Target, the cell division protein BolA from Oceanospirillales: MSSADIQALLEKEFPGSEITIEEGYHNEIEVVSEAFEGKSAVKRQQMVYKPLTELITGGTVHAVKISALTPAEKN

Starting binder, a nanobody: QLQLVESGGGLVQAGGSLRLSCTASGSAAVMGWFRQGPGKEREFVAVIFVVDGMAYYVDSVKGRFTISRDNAKNTLYLQMNSLKSEDTAVYYCAAALANQLINWGYWGKGTRVTVSS

In silico complex, binder last:
């Protein structure tokens, strides 16, 4: 699972979003989108995780840290 | 610390059904099922978020498999219907302690499912 594959899926799900991906021991993913307005932290995690489900493999333990913000929250 | 024990695997004919269970010794925020077929890497099957029961599936099992959880029994289930030979695998229960950092750090030993064609 590459950062490019992750970015492409997230751009399709969240058009116009700002996406930052830092690869490492944990894949750290930040998505800044108006789509998160009015959504709880848990719901936002679910919204980001959903498009990624087919890229997640169990061959090794995979960890993702998801930060989902509105543009106002990012400022 | 968190222990997961799967059961319910077995031999079944194509088109048949099985229900897998996974009993957890404690709480998790996210639980899921993975599987490893012969000669393949372990792959994602399904995930459930414990707080609200929202679930997601790999495309190949959508409409055939249902993940669910009994909070009172601390038990995760996978109902597998319309089984195909390609579903043959060892199925693993997995858990993560937090929604914001989904780290599949807890795994069961697996339960074998064999689907005969």
């Amino acid at each position: 699972m590459s950062s490019a594959d992750i970015q492409a899926l997230l751009e399709k799900e969240f058009p116009g979003s700002e996406i930052t991906i830092e690869e490492g021991y944990h894949n750290e993913i930040e998505v800044v989108s108006e789509a998160f307005e009015g959504k709880s932290a848990v719901k936002r995690q679910q919204m980001v995780y959903k498009p990624l489900t087919e890229l997640i493999t169990g061959g090794t333990v995979h960890a993702v840290k998801i930060s989902a913000l509105t543009p106002a929250e990012k400022n | 610390q968190l222990q997961l024990v799967e059961s319910g695997g077995g031999l079944v004919q194509a088109g048949g059904s099985l229900r897998l269970s996974c009993t957890a010794s404690g709480s998790a925020a996210v639980m899921g099922w993975f599987r490893q077929g012969p000669g393949k890497e372990r792959e994602f099957v399904a995930v459930i978020f414990v707080v609200d029961g929202m679930a997601y599936y790999v495309d190949s099992v959508k409409g055939r498999f249902t993940i669910s959880r009994d909070n009172a029994k601390n038990t995760l289930y996978l109902q597998m219907n319309s089984l195909k030979s390609e579903d043959t695998a060892v199925y693993y229960c997995a858990a993560a302690l937090a929604n914001q950092l989904i780290n599949w750090g807890y795994w069961g030993k697996g339960t074998r499912v064999t689907v005969s064609s």

The site on BolA spans a helical stretch from Val42 to Glu54, a strand from Ala63 to Ile66, and nearby loop residues including His26 and Ile56. Numbering is sequential along each chain and follows no antibody scheme. Every structure and outcome here is computed rather than measured. Each design is compared with the incumbent, the best so far.

## Position 101

Q: The starting nanobody has no reliable placement on BolA, so its contacts are unknown. What happens on changing leucine 101 to tyrosine in CDR3, its third binding loop?

A: The calculation disfavors it. The larger, aromatic side chain leaves the placement unresolved, with no contacts to explain why.

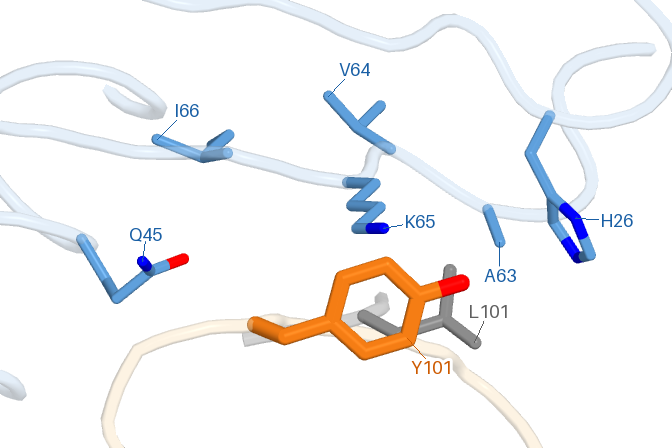
Leucine 101 (gray) to tyrosine (orange), with target residues including His26 and Lys65 in blue. Only one of the repeated predictions is pictured each time, with dashes for its possible hydrogen bonds; the text counts only contacts that most of the models share.

## Position 102

Q: Next door, does changing isoleucine 102 to methionine help?

A: No, it is disfavored, and the complex stays uncertain. A branched side chain may suit this position better than a flexible one.

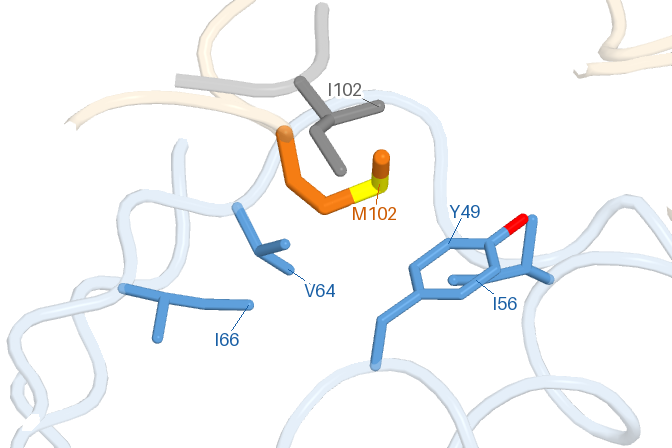
Isoleucine 102 to methionine, with BolA's Tyr49, Ile56, Val64 and Ile66.

## Position 49

Q: What about phenylalanine 49 to asparagine, at the start of CDR2?

A: This is disfavored too. Neither version docks convincingly, so the lost aromatic surface is only a possible cause.

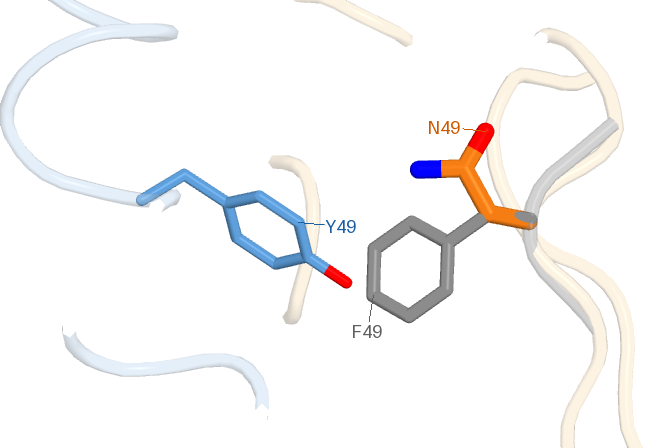
Phenylalanine 49 to asparagine near BolA's Tyr49, with the old binder overlaid on the new pose.

## Position 100

Q: How does glutamine 100 to lysine, a positive charge in CDR3, fare?

A: The calculation disfavors the lysine. Without a settled binding mode, its effect cannot be traced to any contact.

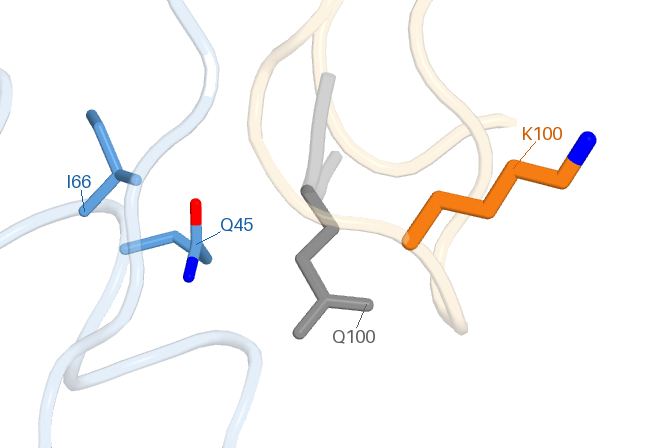
Glutamine 100 to lysine, with BolA's Gln45 and Ile66.

## Position 99

Q: And a positive charge one residue earlier, asparagine 99 to arginine?

A: Also disfavored. The model remains too uncertain to separate size from charge.

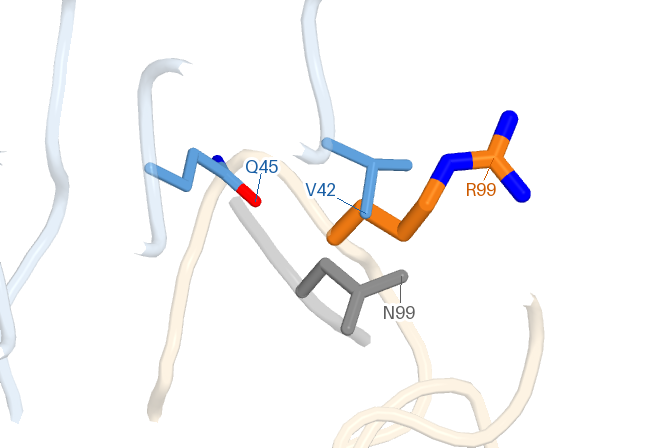
Asparagine 99 to arginine, with BolA's Val42 and Gln45.

## Glycine at 99

Q: What if that side chain is removed, changing asparagine 99 to glycine?

A: Glycine is disfavored, and the starting design remains the incumbent. There are still no dependable contacts to interpret.

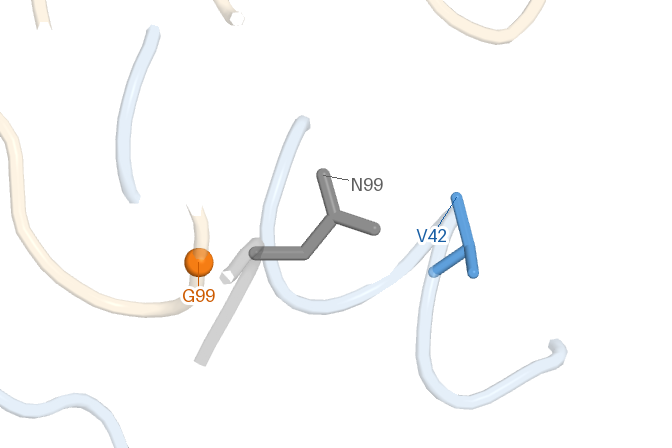
Asparagine 99 to glycine, with BolA's Val42.

## Positions 54 and 103

Q: This design pairs methionine 54 to threonine in CDR2 with asparagine 103 to lysine in CDR3. Neither old residue has known contacts. How does it compare?

A: It is strongly favored and becomes the incumbent. The nanobody now has a defined position: its Thr54 packs against and hydrogen-bonds to BolA's Gln46, while its Lys103 lies against BolA's Ala63. Holding both helix and strand may settle the complex, though neither mutation can be credited alone.

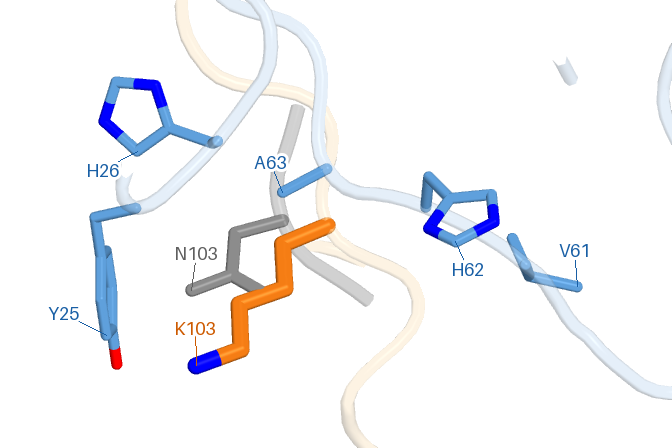
Asparagine 103 to lysine, with BolA's Tyr25, His26 and Val61 to Ala63.

## Position 104

Q: The binder's Trp104 hydrogen-bonds to BolA's Tyr49 and rests against Val61. What comes of changing tryptophan 104 to arginine?

A: The calculation strongly disfavors it, and the defined binding mode disappears. Arginine can donate hydrogen bonds, but probably cannot replace a broad ring on this largely nonpolar patch.

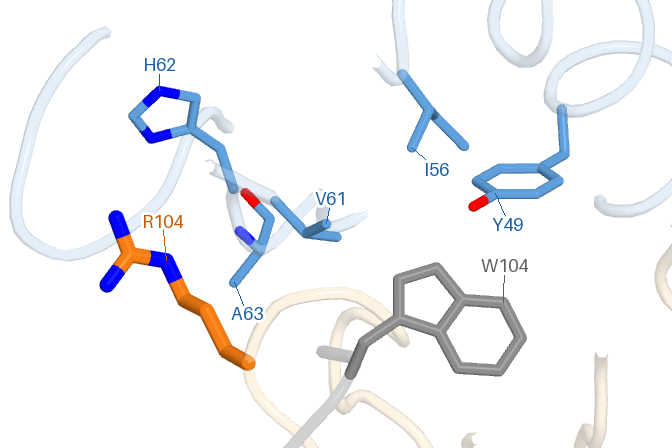
Tryptophan 104 to arginine, overlaid on the earlier pose, with BolA's Tyr49, Ile56 and Val61.

## Valine at 102

Q: The binder's Ile102 touches BolA's Tyr49 and shares a backbone hydrogen bond with Val64. Does shortening isoleucine 102 to valine matter?

A: Yes, it is strongly disfavored, and the docking becomes unreliable. Valine keeps the branching but has one carbon fewer, suggesting that both reach and shape count here.

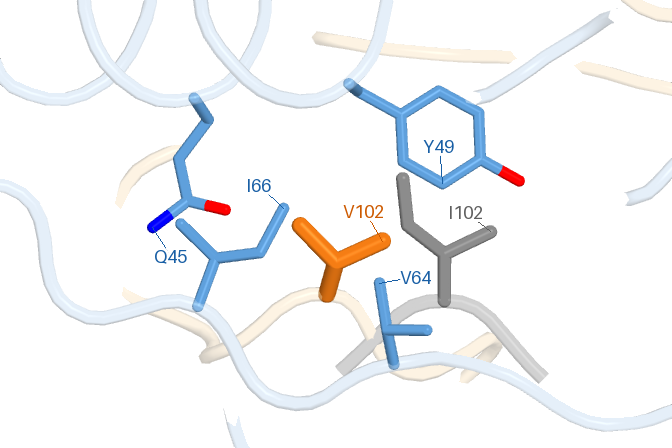
Isoleucine 102 to valine, with BolA's Gln45, Tyr49, Val64 and Ile66.

## Positions 49 and 101

Q: The binder's Phe49 contacts BolA's Gln46 and Tyr49, and its Leu101 contacts BolA's His26 and Lys65. What about phenylalanine 49 to tyrosine with leucine 101 to isoleucine?

A: The pair is disfavored. Ile101 keeps the same partners, while the new tyrosine hydrogen-bonds to BolA's Gln45 and leaves BolA's Tyr49. The binder's Asn99 and Ile102 also pick up Gln45, but Thr54 loses its hydrogen bond, and Trp104 and Trp107 lose the target's Val61. The interface seems to shift at a net cost, with neither mutation singled out.

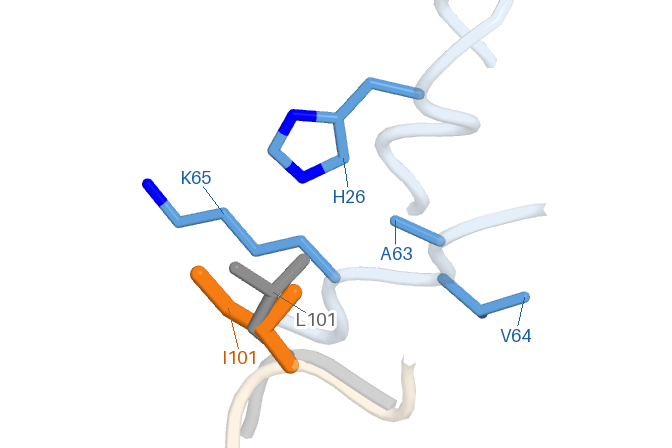
Leucine 101 to isoleucine, with BolA's His26 and Ala63 to Lys65.

## Asparagine at 54

Q: The binder's Thr54 both touches and hydrogen-bonds to BolA's Gln46. How does threonine 54 to asparagine do?

A: It is strongly disfavored, leaving no trustworthy placement. Polarity alone appears insufficient, and threonine's compact, branched shape may position its hydroxyl for the bond.

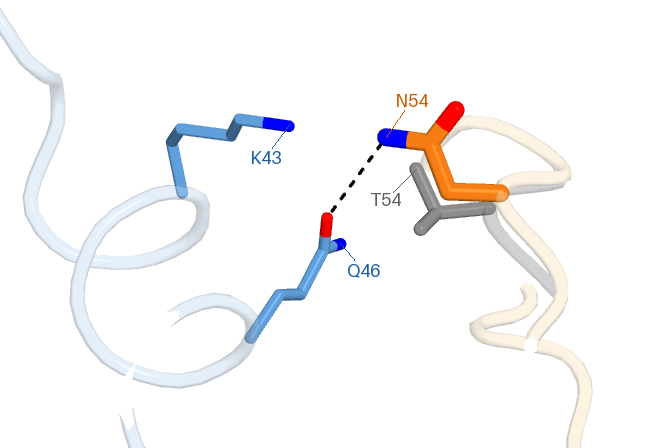
Threonine 54 to asparagine, with BolA's Lys43 and Gln46.

## Positions 54 and 99

Q: While Thr54 holds BolA's Gln46, the binder's Asn99 only grazes BolA's Val42 and Gln45. What follows from threonine 54 to serine plus asparagine 99 to leucine?

A: The calculation disfavors the combination. Leu99 sits more fully against both neighbors, but Ser54 hardly reaches Gln46. The binder's Tyr56 and Gln100 also lose hydrogen bonds to the target's backbone, at Gln46 and Ile66 respectively. The lost bonds probably outweigh the added packing.

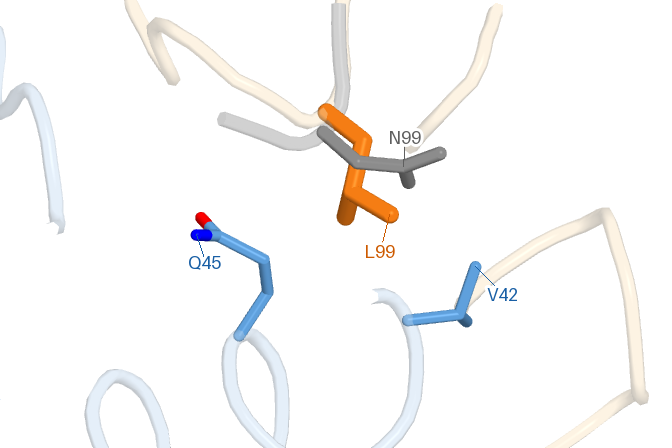
Asparagine 99 to leucine, with BolA's Val42 and Gln45.

## Aspartate at 100

Q: The binder's Gln100 meets BolA's Ile66 through a hydrogen bond between backbones. What does glutamine 100 to aspartate do?

A: The calculation strongly favors it, making this the incumbent. Asp100 keeps the backbone bond and adds packing against BolA's Gln45. The shorter side chain may fit better than glutamine or lysine. Its negative charge might also suit a site containing lysines, although no salt bridge appears.

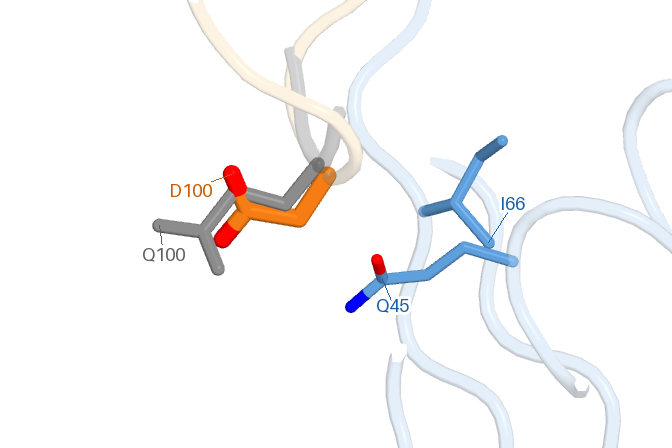
Glutamine 100 to aspartate, with BolA's Gln45 and Ile66.

## Glycine at 49

Q: The binder's Phe49 still lies against BolA's Gln46 and Tyr49. What is the effect of phenylalanine 49 to glycine?

A: The design is strongly disfavored and no longer docks reliably. Removing the ring likely leaves a gap over the target's helix.

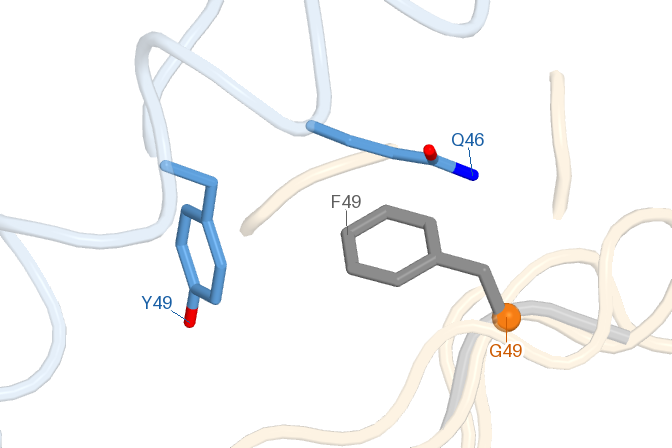
Phenylalanine 49 to glycine, overlaid on the earlier pose, with BolA's Gln46 and Tyr49.

## Phenylalanine at 103

Q: The binder's Lys103 touches BolA's nonpolar Ala63. How about lysine 103 to phenylalanine?

A: It is strongly disfavored, and the complex becomes uncertain. A long, flexible chain with a charged tip may fit where a rigid ring cannot.

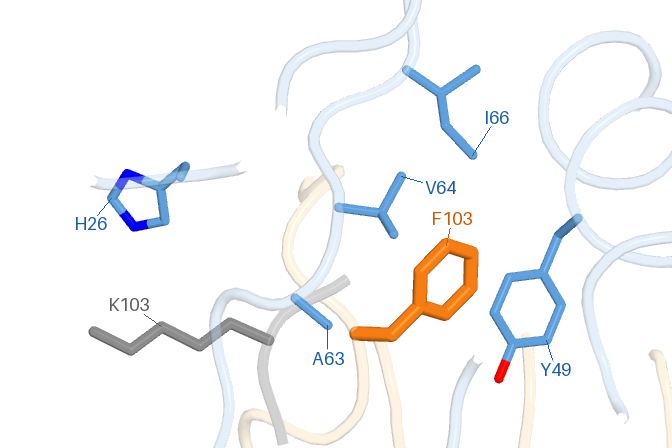
Lysine 103 to phenylalanine, with BolA's His26, Ala63 and Val64.

## Positions 103 and 104

Q: The binder's Lys103 meets BolA's Ala63, and its Trp104 meets BolA's Tyr49 and Val61. What about lysine 103 to methionine together with tryptophan 104 to methionine?

A: The calculation strongly disfavors this and finds no dependable arrangement. A charge and a hydrogen-bonding ring vanish together, so either loss could be responsible.

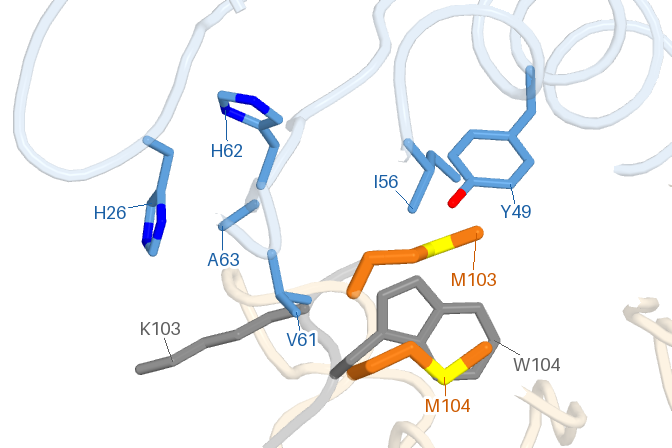
Lysine 103 and tryptophan 104 to methionine, overlaid on the earlier pose, with BolA's Tyr49, Ile56, Val61 and Ala63.

## Position 98

Q: In CDR3, Ala98 makes no lasting contact with BolA. What happens with alanine 98 to arginine?

A: It is favored and takes over as incumbent. Arg98 sits near BolA's Lys65, a like charge, which does not explain the gain. Elsewhere, the binder's Phe34 and Phe44 leave the target's Ile56 for Thr57 and Glu54 respectively. Its Val47 gains BolA's Tyr49, and its Arg42 loses a backbone bond to BolA's Gly58. The benefit may come indirectly from this resettling of the framework.

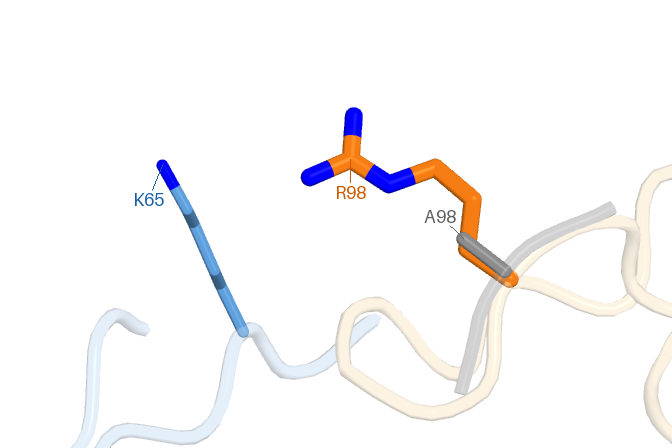
Alanine 98 to arginine, with BolA's Lys65.

## Isoleucine at 49

Q: Back against BolA's Gln46 and Tyr49, how does the binder take phenylalanine 49 to isoleucine?

A: The mutation is strongly disfavored, and the placement turns doubtful. Isoleucine is hydrophobic too, so the flat ring itself probably matters.

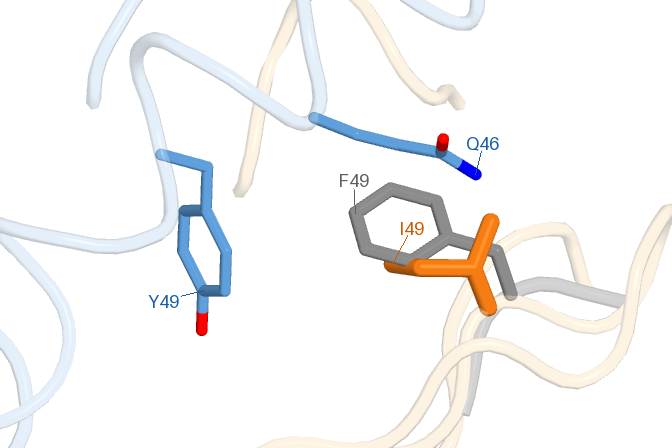
Phenylalanine 49 to isoleucine, with BolA's Gln46 and Tyr49.

## Tyrosine at 99

Q: The binder's Asn99 now rests against BolA's Val42. What does asparagine 99 to tyrosine bring?

A: The calculation strongly disfavors it. Tyr99 reaches both Val42 and Gln45, but the binder's Thr54 and Trp104 lose hydrogen bonds to BolA's Gln46 and Ile56. Its Ile102 loses packing with BolA's Val64, and its Asp59 approaches BolA's similarly charged Glu54. Since smaller and larger replacements both fare poorly, asparagine may support a loop shape that keeps other contacts aligned.

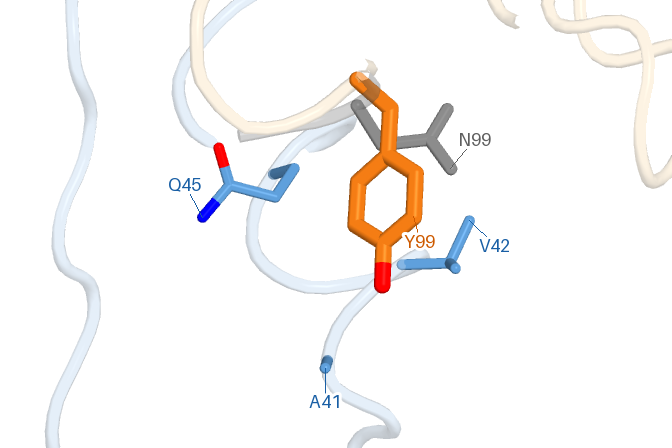
Asparagine 99 to tyrosine, with BolA's Ala41, Val42 and Gln45.

## What BolA wants from a binder

The best design carries methionine 54 to threonine, alanine 98 to arginine, glutamine 100 to aspartate and asparagine 103 to lysine. It is strongly favored over the start, and its interface is predicted with confidence.

Final sequence: QLQLVESGGGLVQAGGSLRLSCTASGSAAVMGWFRQGPGKEREFVAVIFVVDGTAYYVDSVKGRFTISRDNAKNTLYLQMNSLKSEDTAVYYCAAALRNDLIKWGYWGKGTRVTVSS

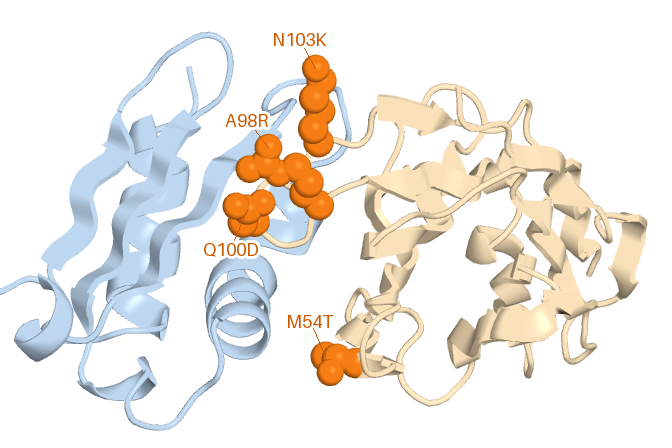
The final complex, with BolA in pale blue, the nanobody in pale orange and side chains that differ from the start as orange spheres.

The predictions favor a CDR3 that runs along BolA's strand, with binder residues 100 and 102 making backbone hydrogen bonds to the target's Ile66 and Val64. In that loop they prefer a short aspartate at 100, the full reach of isoleucine at 102, a flexible lysine at 103 and tryptophan's broad ring at 104. Leucine at 101 covers the target's His26 and Lys65, and arginine at 98 helps for reasons that remain unclear.

Over BolA's helix, they favor phenylalanine at binder position 49 and threonine at 54. The target's Gln46 is a focal point, hydrogen-bonded by the binder's Asp52 and Thr54 and, through its backbone, by Tyr56.

The predictions argue against removing the rings at binder positions 49 and 104, trimming 102, placing lysine at 100 or phenylalanine at 103, and replacing Asn99. Extra local packing is disfavored here when it comes at the cost of hydrogen bonds elsewhere in the interface.